Client: The target is stonustoxin subunit beta.

Target sequence: MKKLTLDPNTAHKDLSLSEGNRRANRWTAQPYPDHPERFDFWRQVLCKEGLTGRCYWETEWSGRAFIGVAYRQMCRKGESHDSWLGRNGFSWGLSCKRDGYEVVHNGIKTAITTPPNSNKVGVYLDWSAGKLSFYRVCCGELTLLHTIHSTFTEPLYPGFQLSWVDSTIYLC

Starting nanobody, numbered sequentially along the chain: QLQLVESGGGLVQAGGSLRLSCTASGSAYVIGWFRQGPGKEREFVAYINWNTGSTYYADSVKGRFTISRDNAKNTLYLQMNSLKSEDTAVYYCAAALSADSTYVVWGKGTRVTVSS

Backbone model:
Amino acid sequence: MKKLTLDPNTAHKDLSLSEGNRRANRWTAQPYPDHPERFDFWRQVLCKEGLTGRCYWETEWSGRAFIGVAYRQMCRKGESHDSWLGRNGFSWGLSCKRDGYEVVHNGIKTAITTPPNSNKVGVYLDWSAGKLSFYRVCCGELTLLHTIHSTFTEPLYPGFQLSWVDSTIYLC
Amino acid sequence: QLQLVESGGGLVQAGGSLRLSCTASGSAYVIGWFRQGPGKEREFVAYINWNTGSTYYADSVKGRFTISRDNAKNTLYLQMNSLKSEDTAVYYCAAALSADSTYVVWGKGTRVTVSS
């Protein structure tokens, strides 16, 4: 399992990072300095690690969370879709809510019929094969939710959006 | 309009304890504490989800501070143990009214001074 760390320079000021930058909580108003890489509208954060090869990681989530990957070149500023994880051509991911999962890339949403009866998602990346797979993880069992097929041309940085107050993610 | 009134601040020696209270005039989704030390920006301390009781703490206070609630009194508490000079600050109660809130209601603050 790949160990990941959230990059505090990218975190929206409404995201509190803790536990060695492995946990993010959506709340409000952290004293983060301005930074060219910081998201300033969407409540989002990226990991420090740019991934290639074959990687697997797990994320616990609560509330309303988006779990995905992005190219480093993705825009950080403003309210356009260009800075919104999943809503542009440089990011891919899974929207996680109590009532369902939804895979999102380039603004195209694919509803997943598997119910979210777990708070843990596994992500598998085979960069050279162009595969990004999402799993529901429950009691050590993986249920495949969806595989996105794409041609990846740059390293992929795991990234998260926490839309509701008190939403969380934890990098396992 | 929700109003938040803090109390319980004061002067305490390092290693000591203090309990802050925040009384809310109505319902909130999440209520918590922020603090602002001398010459510093306001920083997060702790919050509680009012309905579920789930809590979250800043790393700097984890293990020393405990947040709790009394639903009957509509009151939030912050128990501060093992106090350090770095904990000297004005402590503010703050609340979000809903899950999708972009607005936070602030109290006026209560001063805590930790002397060595």

Consultant: The structures, and whether each change helps or hurts binding, are computed predictions that no measurement has confirmed.

Client: The first step is Tyr56Glu in the binder. What happens?

Consultant: Predicted affinity is lower than for the starting design. Tyr56 lies against target Ser16, Ser18, Arg23 and Asn25, hydrogen-bonding to Ser18 and the Ser16 backbone. With glutamate, no reliable binding arrangement emerges. Although target Arg23 is nearby, a negative charge apparently cannot replace the broad aromatic ring.

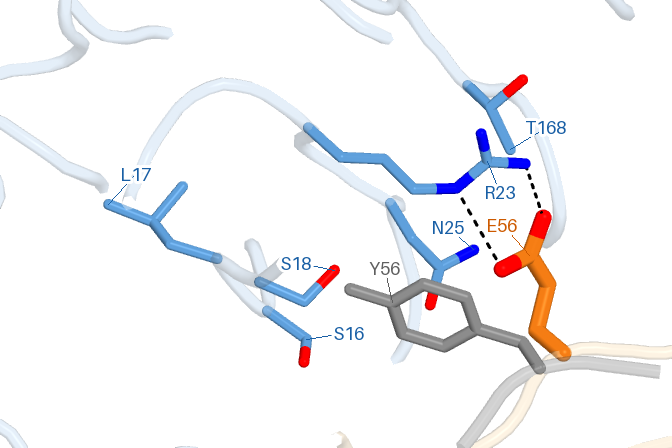
Tyr56Glu beside target Ser16, Ser18, Arg23 and Asn25, with the old side chain gray, the new one orange and target residues blue. Here and below, any dashes link polar atoms that lie close in one sampled model; some don't hold up in repeat predictions, and the text doesn't count them.

Client: What about Tyr47Phe, Ala94Leu and Ser101Lys together?

Consultant: That scores below the starting design, which remains the incumbent. Binder Tyr47 rests on target Trp27 and hydrogen-bonds to Asn25 and Asp166. Ala94 grazes target Trp27, and Ser101 has a backbone hydrogen bond with target Arg26. The variant's placement is uncertain. Losing the tyrosine hydroxyl is a plausible cost, but the changes cannot be separated.

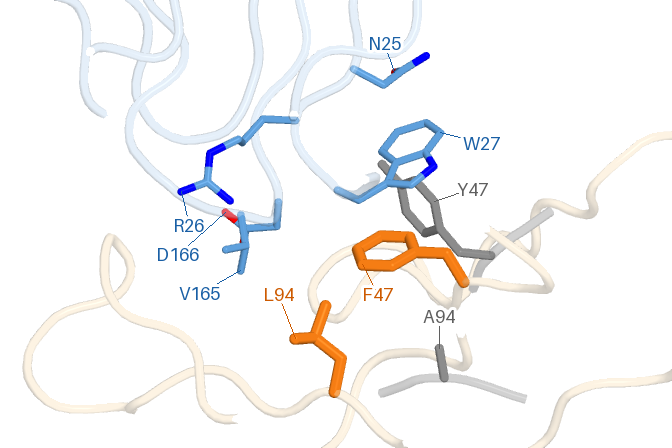
Tyr47Phe and Ala94Leu with target Asn25, Trp27 and Asp166.

Client: And Tyr56Gln?

Consultant: It is expected to reduce affinity. The tyrosine's contacts around target Ser18 give way to a complex that cannot be modelled with confidence. Since neutral glutamine loses as glutamate does, the missing ring and hydroxyl are a likelier explanation than charge alone.

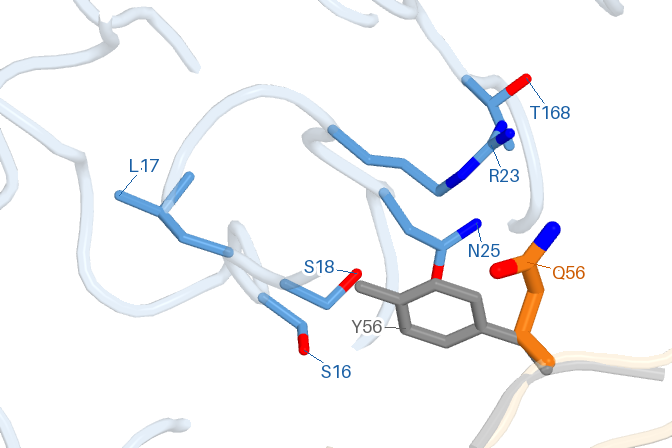
Tyr56Gln with target Ser16, Ser18, Arg23 and Asn25.

Client: How do Tyr29Gly, Ala96Glu and Thr102Val fare?

Consultant: They score below the incumbent. Binder Tyr29 touches target Val165, Ala96 sits against target Trp27 and Val165, and Thr102 just reaches target Arg43. No dependable pose shows the new contacts. Glycine removes a packing surface and glutamate puts charge beside hydrophobic groups, so either might contribute.

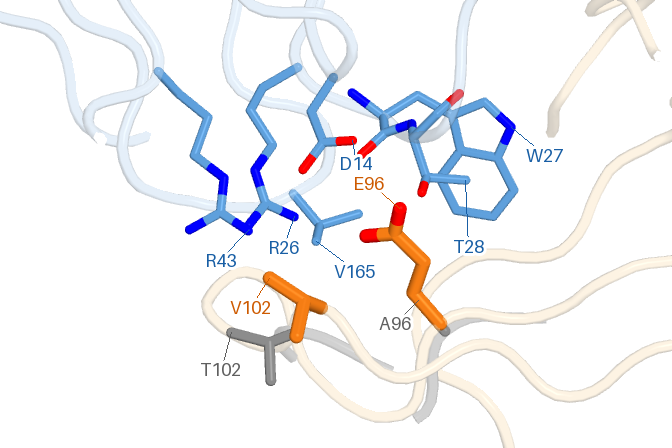
Ala96Glu and Thr102Val overlaid on the incumbent's pose, with target Trp27, Arg43 and Val165.

Client: Next come Ile31Met, Thr102Pro and Val104Ser.

Consultant: Predicted affinity is far lower. Binder Ile31 has no lasting target contact, Thr102 only brushes target Arg43, and Val104 leans on target Thr28. The variant has no clear placement. Proline could distort the loop, serine offers less hydrophobic surface, and methionine could disturb the binder's own packing, but none is tested alone.

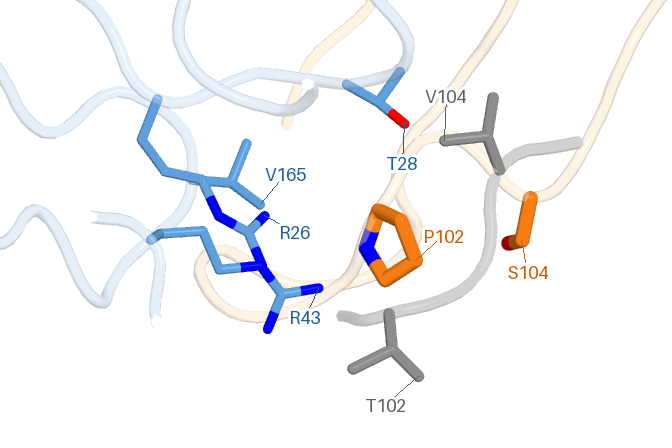
Val104Ser and Thr102Pro overlaid on the incumbent's pose, with target Arg26, Thr28 and Arg43.

Client: What does Ala99Lys do?

Consultant: It is expected to enhance affinity, and the variant becomes the incumbent. Like alanine, Lys99 lies against target Trp164 and forms a backbone-to-backbone hydrogen bond with target Val165. Elsewhere, binder Val104 gains contact with target Trp27. Lysine's long hydrocarbon stem may cover the Trp164 ring better than a methyl does; no new salt bridge appears.

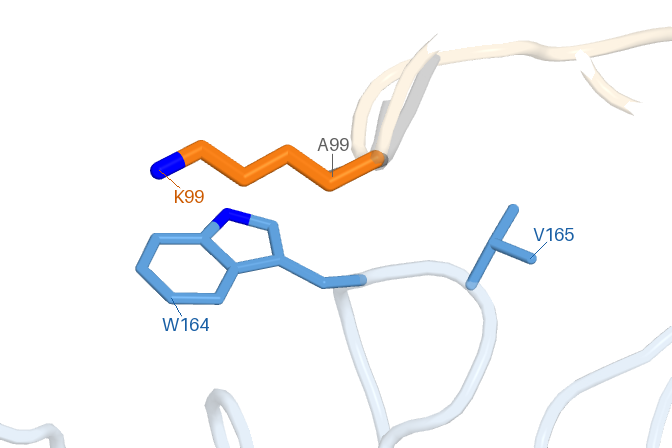
Ala99Lys with target Trp164 and Val165.

Client: On that design, what about Val30Ile, Ala95Thr and Val104Thr?

Consultant: The combination scores far below the incumbent. Binder Val30 contacts target Trp27 and Val165, Ala95 skims Trp27, and Val104 meets target Trp27 and Thr28. Added bulk or polarity around that tryptophan may spoil the fit, though there is no trustworthy pose to show how.

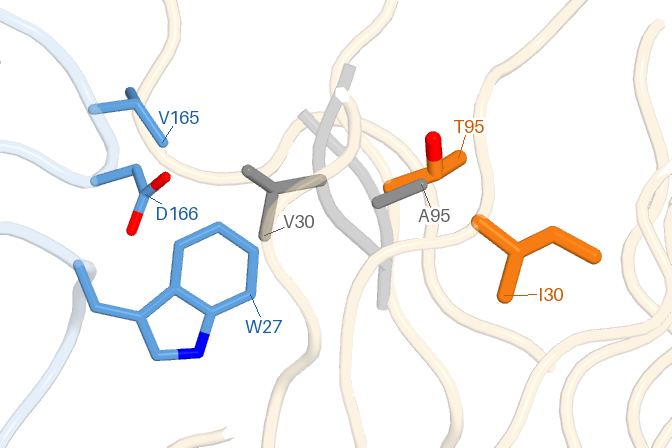
Val30Ile and Ala95Thr overlaid on the incumbent's pose, with target Trp27, Val165 and Asp166.

Client: And Tyr29Leu, Asn49Lys and Thr102Gln?

Consultant: These are expected to reduce affinity sharply. In the incumbent, Tyr29 rests on target Val165, Asn49 hydrogen-bonds to target Asp166, and Thr102 lightly touches target Arg43. The new contacts are unresolved. Lysine might seem a natural partner for aspartate, but it may be too long for a spot that asparagine fits. The other changes could equally be responsible.

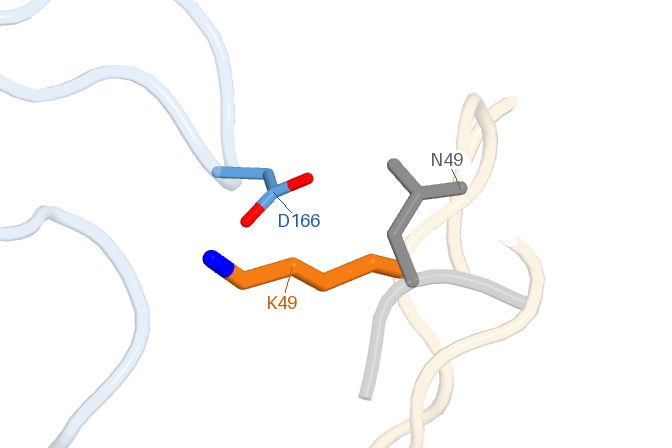
Asn49Lys with target Asp166.

Client: What does Val104Thr do by itself?

Consultant: Predicted affinity is much lower. Valine's packing against target Trp27 and Thr28 is replaced by no convincing binding arrangement. Threonine has nearly the same shape, with a hydroxyl in place of a methyl, which suggests that this incumbent depends on a nonpolar contact here. This change could also account for the earlier loss alongside Val30Ile and Ala95Thr.

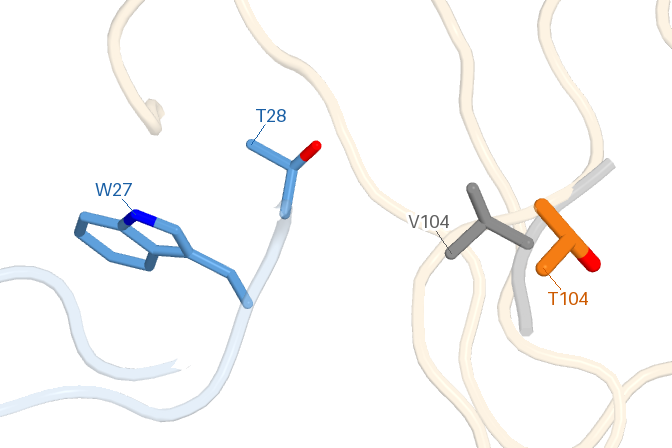
Val104Thr with target Trp27 and Thr28.

Client: The next step combines Asn49Lys, Ala96Gln and Lys99Ile.

Consultant: It scores far below the incumbent. The changes affect Asn49's hydrogen bond to target Asp166, Ala96's fit against target Trp27 and Val165, and Lys99's contact with target Trp164. The variant cannot be placed reliably. Both combinations containing Lys49 lose, as do both that enlarge Ala96, which casts suspicion on those changes without isolating them.

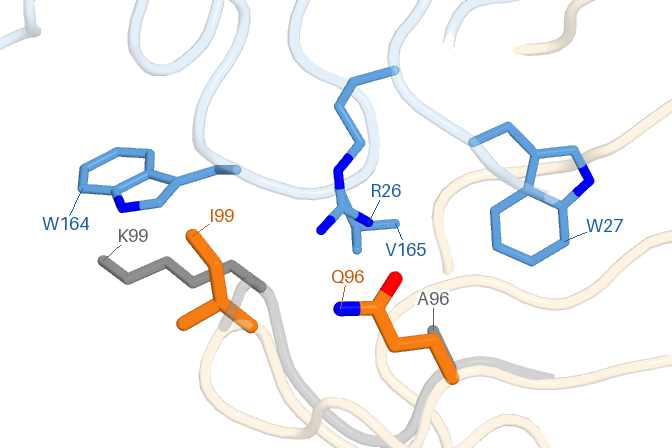
Lys99Ile and Ala96Gln overlaid on the incumbent's pose, with target Trp27, Trp164 and Val165.

Client: How about Asp100Tyr?

Consultant: Predicted affinity is higher, so it joins Lys99 in the incumbent. Aspartate hardly reaches target Trp164, whereas tyrosine settles against it. An aromatic ring probably suits the broad tryptophan surface better than a short, charged side chain that prefers water.

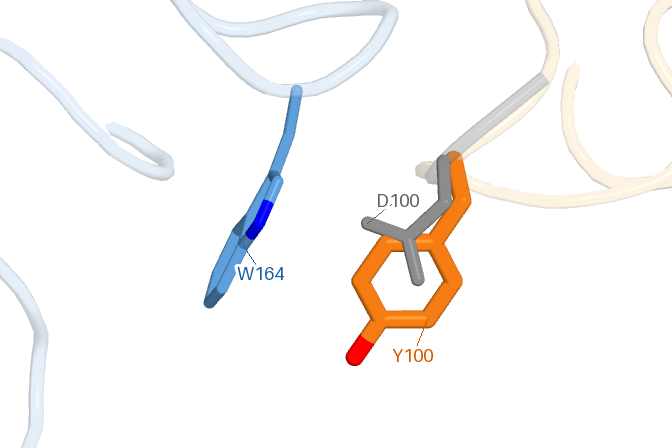
Asp100Tyr with target Trp164.

Client: What follows from Val30Ile, Tyr103Ser and Val104Thr?

Consultant: Together they score above the incumbent, and all are carried forward. Ile30 keeps valine's contacts with target Trp27 and Val165 and adds Asp166. Binder position 103 makes no stable target contact before or after, while Thr104 now only grazes target Trp27 and Thr28. Elsewhere, binder Tyr29 gains packing with target Asp166, and binder Ala94 with Trp27. Binder Tyr47 stops packing against target Asn25, and binder Ser101 loses its backbone hydrogen bond to target Arg26.

Client: How does that square with Val104Thr alone?

Consultant: Its effect seems to depend on the surrounding sequence. Ile30 did not rescue it in the earlier combination with Thr95, so Tyr100 or Ser103 may make the valine dispensable. No single change can take credit for this gain.

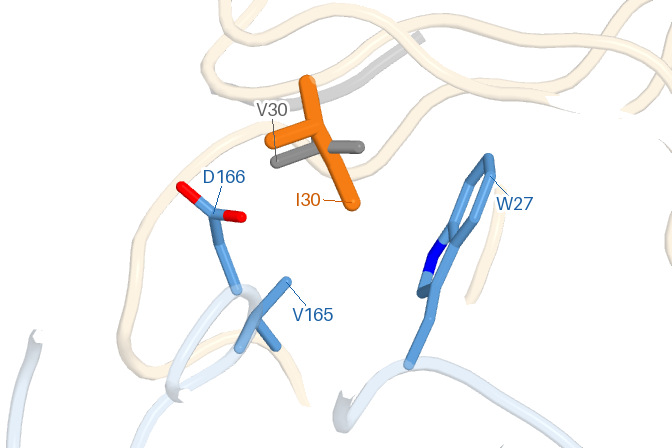
Val30Ile with target Trp27, Val165 and Asp166.

Client: And Ala95Thr on its own now?

Consultant: Predicted affinity is essentially unchanged, so the incumbent keeps alanine. Either residue only skims target Trp27. Hydrogen bonds appear from binder Tyr29 to the target Val165 backbone and from binder Thr104 to Trp27, without a net benefit. This variant contains the whole Ile30, Thr95 and Thr104 set that fared so badly before, and differs from that design only by Tyr100 and Ser103.

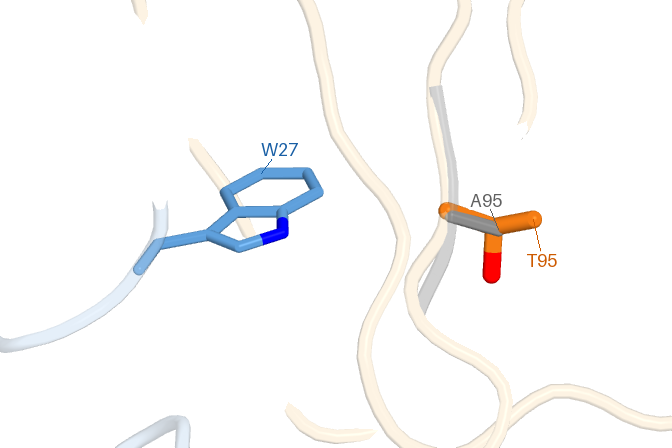
Ala95Thr with target Trp27.

Client: What about Gly32Glu, Ser98Ala and Tyr100Glu?

Consultant: They are expected to reduce affinity greatly. Binder Gly32 and Ser98 have marginal contact with target Trp27 and Val165 respectively, while Tyr100 lies on target Trp164. The variant's position is unclear. Trading the ring for a carboxylate probably undoes that packing, and Glu32 may crowd Trp27, though their shares are unknown.

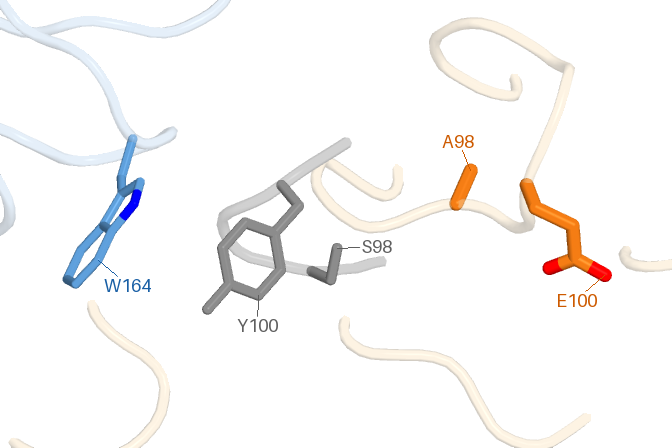
Tyr100Glu and Ser98Ala overlaid on the incumbent's pose, with target Trp164.

Client: And Lys99Val?

Consultant: It scores below the incumbent, so lysine stays. Valine preserves both the contact with target Trp164 and the backbone hydrogen bond with target Val165, but neighbouring binder Tyr100 loses its packing against Trp164. A side chain that branches close to the backbone may shift the loop enough to displace that ring.

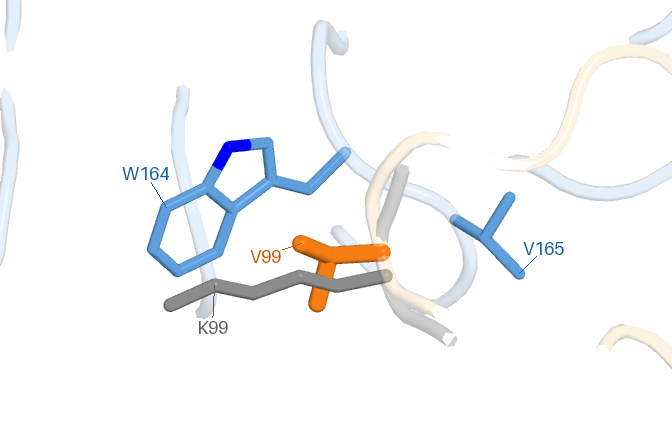
Lys99Val with target Trp164 and Val165.

Client: Which design is best overall?

Consultant: The one carrying Val30Ile, Ala99Lys, Asp100Tyr, Tyr103Ser and Val104Thr. It scores far above the start, and its interface is predicted with moderate confidence.

Its sequence: QLQLVESGGGLVQAGGSLRLSCTASGSAYIIGWFRQGPGKEREFVAYINWNTGSTYYADSVKGRFTISRDNAKNTLYLQMNSLKSEDTAVYYCAAALSKYSTSTVWGKGTRVTVSS

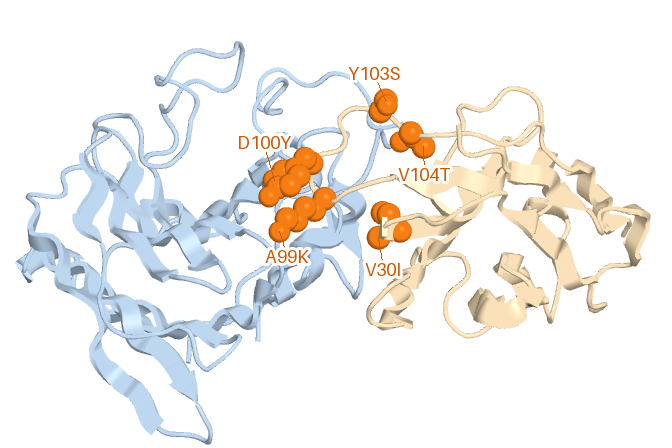
The final complex, with the target pale blue, the binder pale orange and side chains that differ from the start as orange spheres.

Client: So what does this target want from a binder?

Consultant: The predictions favor covering target Trp27 and Trp164. Around Trp27, that means hydrophobic or aromatic binder residues, Ile30, Phe34, Phe44 and Tyr47, with small alanines at 94 and 96. At Trp164, they favor a long, unbranched Lys99 beside an aromatic Tyr100, each supported by a single change.

Polar contacts border this packing. Binder Tyr47 and Asn49 hydrogen-bond to target Asp166, while the untested binder Asp59 and Lys62 engage target Glu19 through a hydrogen bond to its backbone and a salt bridge respectively. Binder position 56 favors tyrosine, which ends up against target Asn25 and Thr168.

The predictions argue against glutamate or glutamine at 56 and valine at 99. Less directly, they disfavor lysine at 49 and acidic or bulky polar residues at 32 and 96, and they prefer a ring to an acid at 100. Threonine at 104 is tolerated only in the designs that also carry Ile30, Tyr100 and Ser103, so it is best not introduced alone.